The surface that the binder covered on its target, a HigA family addiction module antidote protein from Hyphomicrobium sp., combined a hydrophobic patch, a proline-rich loop and a row of acidic side chains. Every structure here was predicted and every outcome deduced from those predictions, with nothing measured.

Target sequence: MLKTMIDAEPPPHPGEILREDILPRTGLASKDLARHLDLPTMVVDELLSEKRAVSLDLAMRLGAALGHGARYWLGLQAMFDIWHAEQPAPVPVRVTPVRWSKAAKAGRAPRSSQVAV

Starting minibinder, 75 residues: STLERLERAIARALELASDGRWVPVVVELVLLRRRVRQALADGTDSAKGPAFQERLRRAFRAFEELKAETLAARR

Backbone model:
């Protein structure tokens, strides 16, 4: 099963796939795609140069204009972002795991210590 | 050449990716294509060896499974 296929190499930014695979098949220039997306050409140029992340709004537009669905475009962006976040960062992220307990809460009184006694 | 045929096979596989289920396969195919393109450009061994061949085999197996599922779902 292909769970995590990325070793030491970064996954492609969605802009790489758009630039290398999709636009050549369509014959569209960046200005033509921008017209189909109803966005400024600068936004498309930034995406193609990998300087702009695919937001939900952009993924919805790409899915409508080019197919593959928004989940495809967002999925590509997510894999790119996760890989880069897992590399050493300039500022460490500090996250503490939640400790899960047998005693569920949300309005319940904790069970007495008789379970431990 | 064999590498040129492989690059074209990867490109054709990428054209068939149709939705978000394909994302992991698409990513792997692009990484494999990078290795093939590097080997074509400078003659390195980046597209050789058992590790590369195993990754290639796994990627195309996953691709064929998704393709079969997609065709069955259309009918």
């Amino acid at each position: 099963m292909l769970k995590t296929m990325i070793d030491a190499e970064p996954p492609p930014h969605p802009g790489e796939i758009l630039r290398e695979d999709i636009l050549p098949r369509t014959g569209l220039a960046s200005k033509d795609l921008a017209r189909h997306l109803d966005l400024p050409t600068m936004v498309v140029d930034e995406l193609l140069s990998e300087k702009r992340a695919v937001s939900l709004d952009l993924a919805m537009r790409l899915g409508a204009a080019l197919g593959h669905g928004a989940r495809y475009w967002l999925g590509l962006q997510a894999m790119f972002d996760i890989w880069h976040a897992e590399q050493p960062a300039p500022v460490p992220v500090r996250v503490t795991p939640v400790r899960w307990s047998k005693a569920a809460k949300a309005g319940r009184a904790p069970r007495s210590s008789q379970v431990a006694v | 050449s064999t590498l040129e045929r492989l690059e074209r096979a990867i490109a054709r596989a990428l054209e068939l990716a149709s939705d978000g289920r394909w994302v992991p396969v698409v990513v792997e195919l692009v990484l494999l294509r990078r290795r093939v393109r590097q080997a074509l450009a400078d003659g390195t061994d980046s597209a050789k060896g058992p590790a590369f061949q195993e990754r290639l085999r796994r990627a195309f197996r996953a691709f064929e499974e998704l393709k079969a599922e997609t065709l069955a779902a259309r009918r």

The binder's second helix laid Val23, Val27 and Val30 across the target's hydrophobic surface, while its Arg33, Arg34 and Arg37 paired with target Asp21, Glu16 and Glu20, respectively. Each design was made from, and compared with, the best so far, called the template.

## D19Y

The swap D19Y, in the loop between the binder's first two helices, was predicted to bind far worse. Asp19 had only grazed target His68 and Tyr72, and the variant could not be placed reliably, so contacts left the loss unexplained.

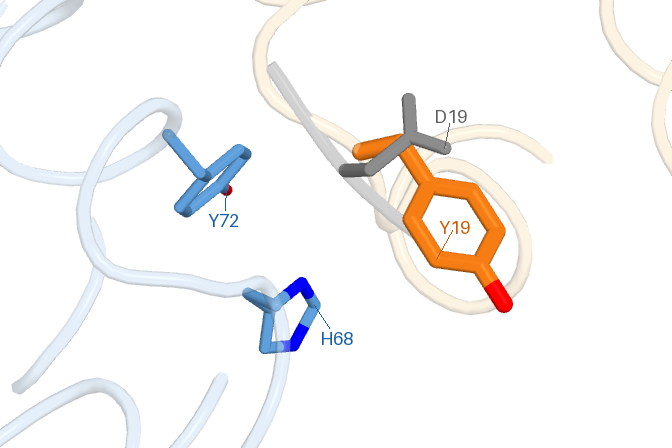
D19Y beside target His68 and Tyr72, with the old side chain gray, the new one orange and target residues blue. Only one of the repeated predictions is pictured each time, with dashes for its possible hydrogen bonds; the description keeps to bonds found in a majority of the models.

## P24A and R34P

Together, P24A and R34P in the second helix came out far behind in the prediction. Binder position 24 stayed marginal, but Pro34 lost the arginine's salt bridge to target Glu16 and hydrogen bond to the Pro10 backbone. Proline also disrupts helices, making it the likelier cause.

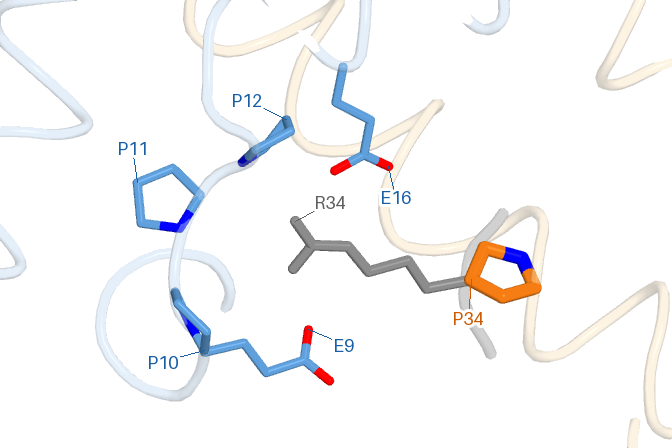
R34P near target Glu9, Pro10, Pro11, Pro12 and Glu16.

## E28I and R35H

The calculation disfavored E28I with R35H, also in the second helix. Binder position 28 shifted from target Met5 to Leu2 and Ile6, and His35 hydrogen-bonded to target Glu9, which the arginine had hardly reached. These new contacts gave no clear reason for the decline.

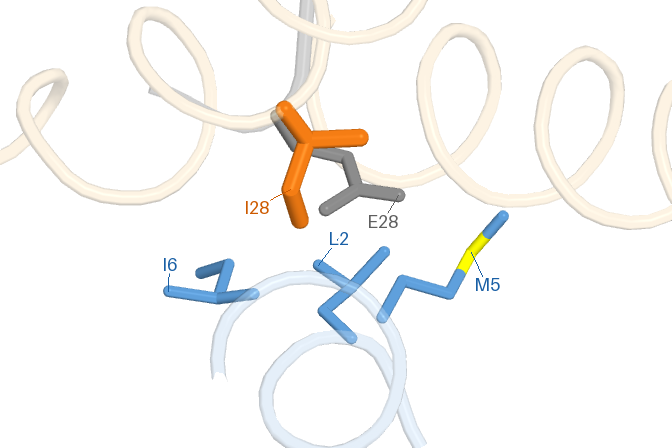
E28I among target Leu2, Met5 and Ile6.

## L14R and E15D

In the first helix, L14R with E15D was predicted to be severely damaging. Binder Leu14 had brushed target Asp21 and Glu15 had rested against target Arg25; afterwards no dependable binding arrangement emerged. Losing a hydrophobic side chain or introducing aspartate, a poor helix former, could have been responsible.

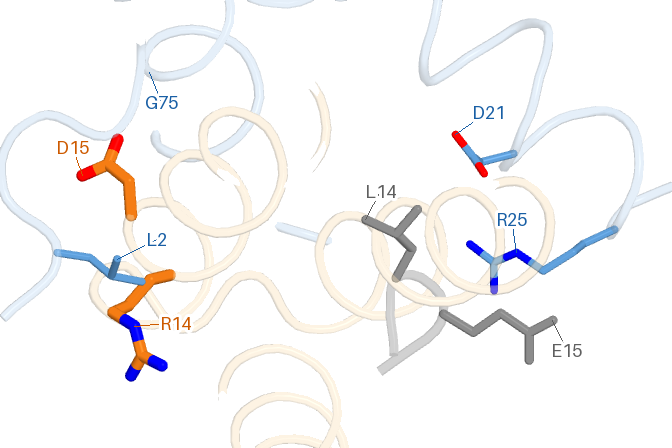
L14R and E15D laid onto the template's pose, with target Leu2, Asp21, Arg25 and Gly75.

## V25L

V25L was predicted to be neutral and was not kept. In the binder's second helix, Val25 had skimmed target Leu2 and leucine made no lasting contact, suggesting a position peripheral to recognition.

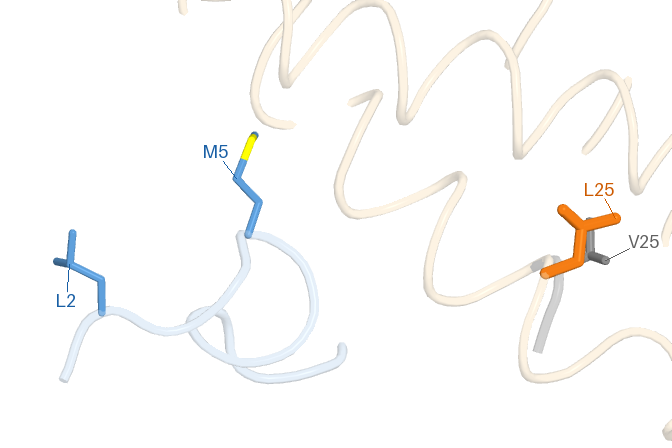
V25L near target Leu2 and Met5.

## R33K and R55N

R33K, paired with R55N in the third helix, was strongly disfavored by the calculation. Binder Arg33 had formed a salt bridge with target Asp21, whereas Arg55 scarcely met target Met5. The variant found no reliable placement. Lysine preserves charge but lacks arginine's broad hydrogen-bonding group, a possible explanation that the double swap could not establish.

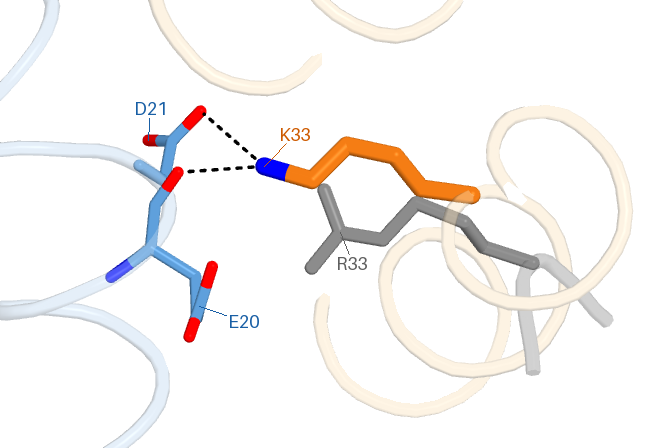
R33K opposite target Glu20 and Asp21.

## E15A and P24I

A design carrying E15A and P24I was predicted to bind far worse. Its position on the target was uncertain. Alanine may have removed the packing of binder Glu15 on target Arg25, or isoleucine may have disturbed the second helix where Pro24 had lightly touched target Leu2 and Met79.

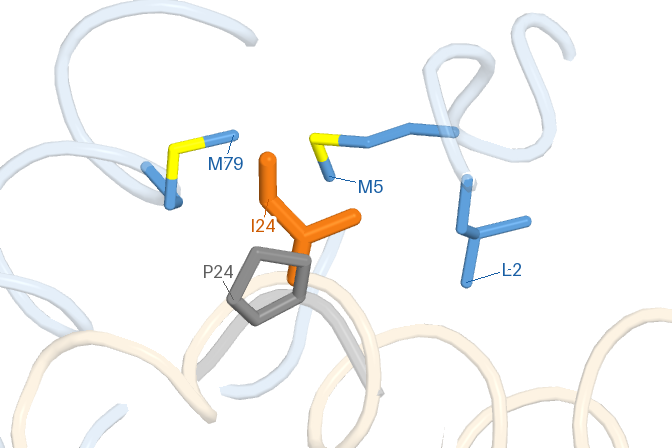
P24I near target Leu2, Met5 and Met79.

## A17L

The loop swap A17L was predicted to be highly deleterious. Binder Ala17 had made a backbone hydrogen bond to target His68, while leucine merely brushed His68 and Tyr72. The longer side chain perhaps displaced the loop, and new packing by binder Pro24 and Val26 did not compensate.

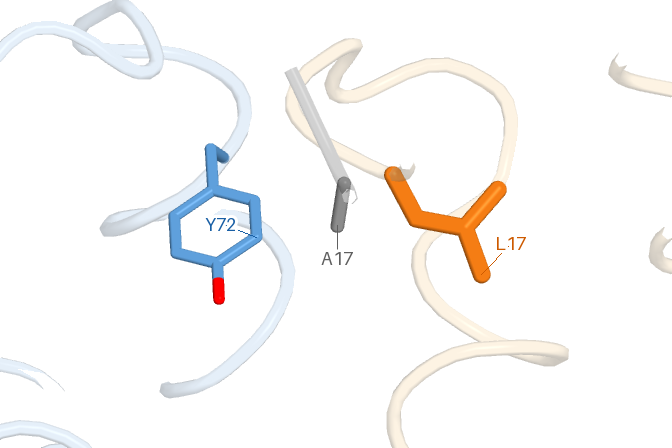
A17L beside target Tyr72.

## R35F and R37N

R35F with R37N came out behind in the prediction. Neither new side chain on the second helix held a contact, so a glancing approach to target Glu9 and the salt bridge to Glu20 disappeared, while packing near target Met5 and Ile6 rearranged. Removing positive charge beside an acidic surface was a plausible cost.

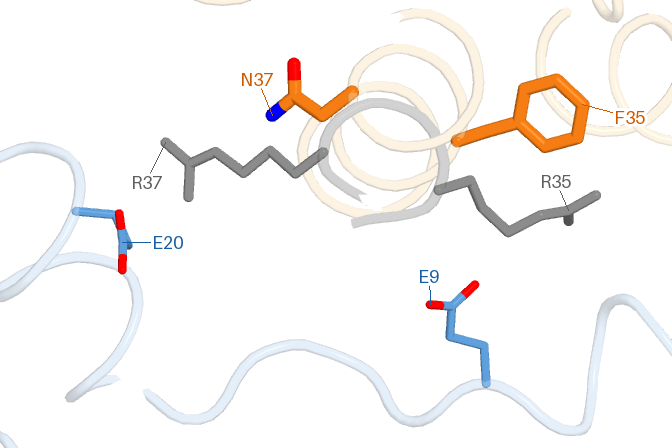
R35F and R37N with target Glu9 and Glu20.

## S18P

The loop swap S18P was predicted to bind better, and this design became the template. Like serine, proline only grazed target His68, now also skimming Gly69. Elsewhere, binder Ile10 and Ala11 settled against target Asp21 and Arg25, while several contacts lapsed, including the bond from binder Ala17 to target His68. Proline restricts the backbone, so it may have acted by repositioning the first helix.

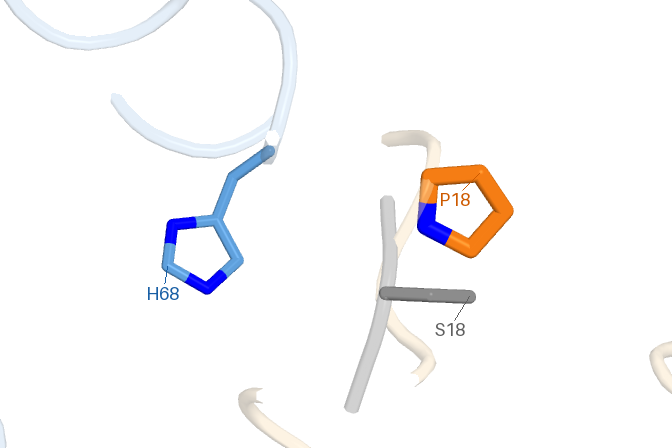
S18P beside target His68.

## L14N and L31K

The calculation favored L14N with L31K, and both were carried forward. Binder Leu14 had lain against target Ile17, Asp21 and Ile22. Asparagine kept the Ile22 contact and a backbone hydrogen bond to target His68, and added a hydrogen bond to Tyr72.

In the second helix, Lys31 exchanged leucine's packing on target Ile6 for contacts with Glu9 and Pro11, including a hydrogen bond to the Glu9 backbone. Binder Pro18 and Trp22 also closed against target Tyr72. Both swaps supplied polar groups that found partners, and either could have produced the gain.

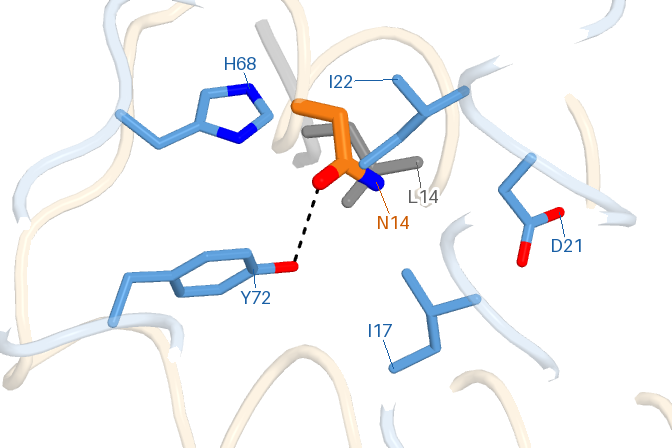
L14N among target Ile17, Asp21, Ile22, His68 and Tyr72.

## R33E

R33E alone fell far behind in the prediction. The salt bridge from binder Arg33 to target Asp21 gave way to a complex that could not be modelled confidently. Glutamate probably faced repulsion from target Asp21 and Glu20; the earlier lysine design hinted that side-chain shape might matter too.

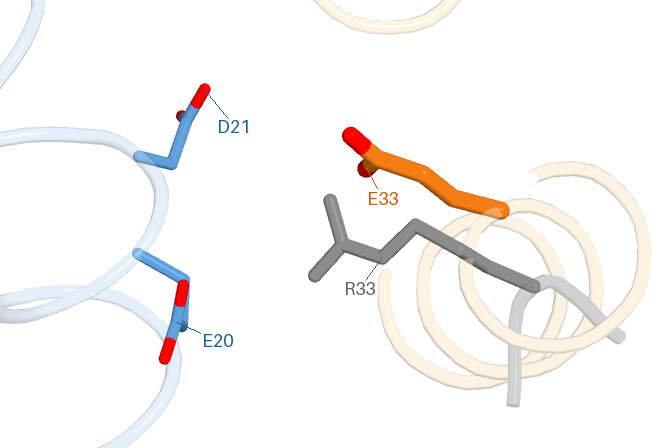
R33E opposite target Glu20 and Asp21.

## P18N and V23A

Combining P18N and V23A was predicted to be advantageous, giving a new template. Binder Asn18 lost proline's packing on target His68 and Tyr72 and its backbone hydrogen bond with Gly69. Binder Ala23 kept valine's contacts with target Gly75 and Leu76 but relinquished Tyr72 and Met79, which binder Ala17 and Pro24 took up. A smaller side chain may have let the helix sit closer, though neither swap was tested alone.

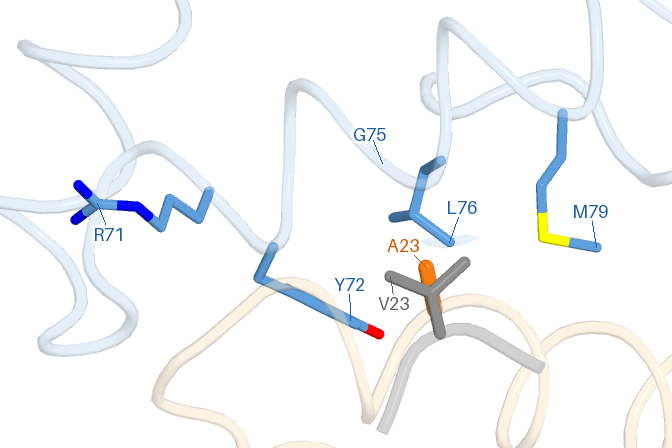
V23A against target Arg71, Tyr72, Gly75, Leu76 and Met79.

## A17V

A17V was predicted to be tolerated, with about the same result as the template, which stayed in place. Valine retained alanine's packing on target Tyr72 and added His68. The binder loop apparently accepted modest growth, although leucine had fared poorly here on an earlier template.

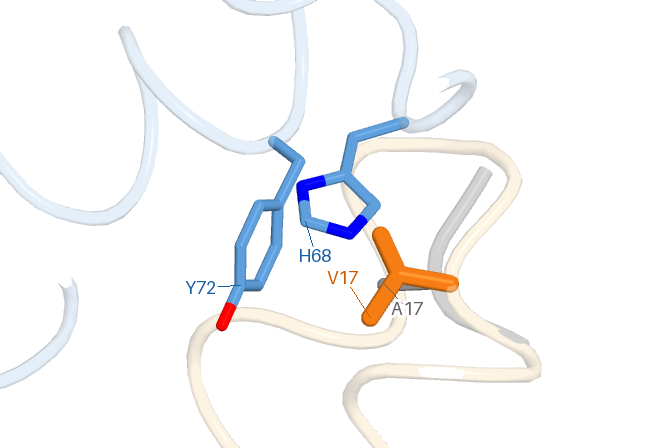
A17V beside target His68 and Tyr72.

## D19Y and V27E

Far worse binding was predicted for D19Y with V27E. Binder Asp19 had been peripheral, but Val27 had nestled against target Pro11, Pro12 and Met79, and the variant had no trustworthy pose. Burying a charge there would probably be costly, yet D19Y alone had already caused a large predicted loss.

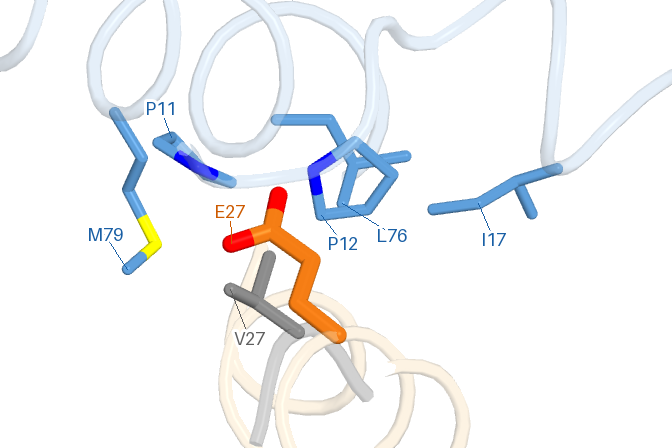
V27E laid onto the template's pose, among target Pro11, Pro12, Ile17, Leu76 and Met79.

## I10N

In the first helix, I10N came out about level in the prediction and was not adopted. A hydrogen bond to target Asp21 replaced isoleucine's packing there. Binder Ala11 lost its contact with target Arg25, and Asn14 its hydrogen bond to target Tyr72, so gains and losses may have cancelled.

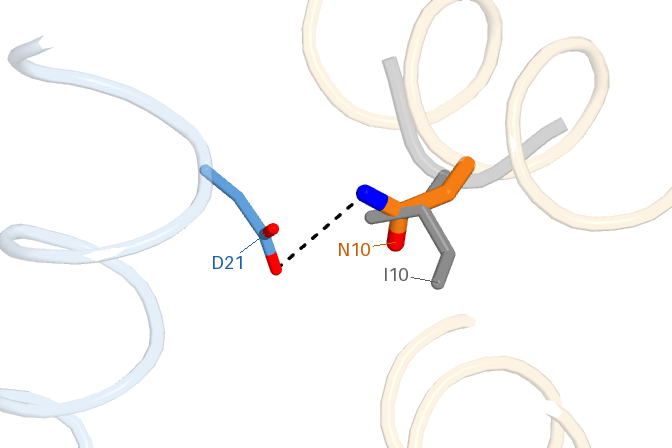
I10N beside target Asp21.

## The resulting interface

The best design came from the P18N and V23A step and finished far ahead of the start in the prediction. Relative to the starting binder, it carried L14N, S18N, V23A and L31K.

Final sequence: STLERLERAIARANELANDGRWAPVVVELVKLRRRVRQALADGTDSAKGPAFQERLRRAFRAFEELKAETLAARR

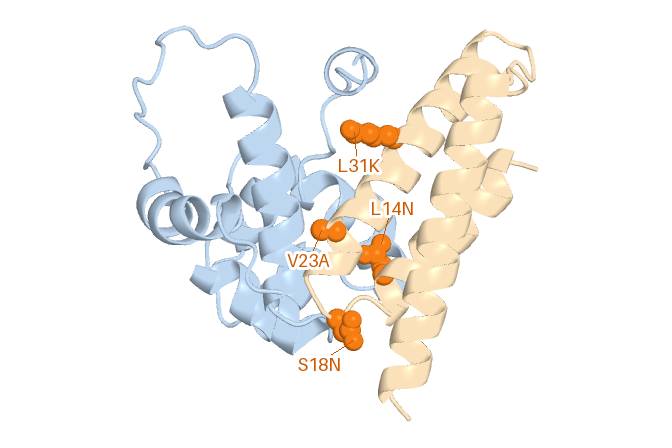
The final complex, with the target pale blue, the binder pale orange and side chains changed from the start as orange spheres.

The predictions favored a binder with a compact hydrophobic face: Ala23 against target Gly75 and Leu76, Val27 and Val30 on the target's prolines, and Ala17, Trp22 and Val26 around target Tyr72. Beside this face they favored positive side chains, with binder Lys31 paired with target Asp7, Arg33 with Asp21, Arg34 with Glu9 and Glu16, and Arg35 with Glu9. On the first helix, Asn14 supplied hydrogen bonds to target His68 and Tyr72, and Glu15 a salt bridge to target Arg25.

The clearest things to avoid in the binder, by calculation, were an acid at position 33, leucine at 17 and tyrosine at 19. Paired swaps also cautioned against proline at 34, an acid at 27 and replacing other interface arginines. Added contacts alone did not ensure better predicted binding, and the loop appeared to matter even where it hardly met the target.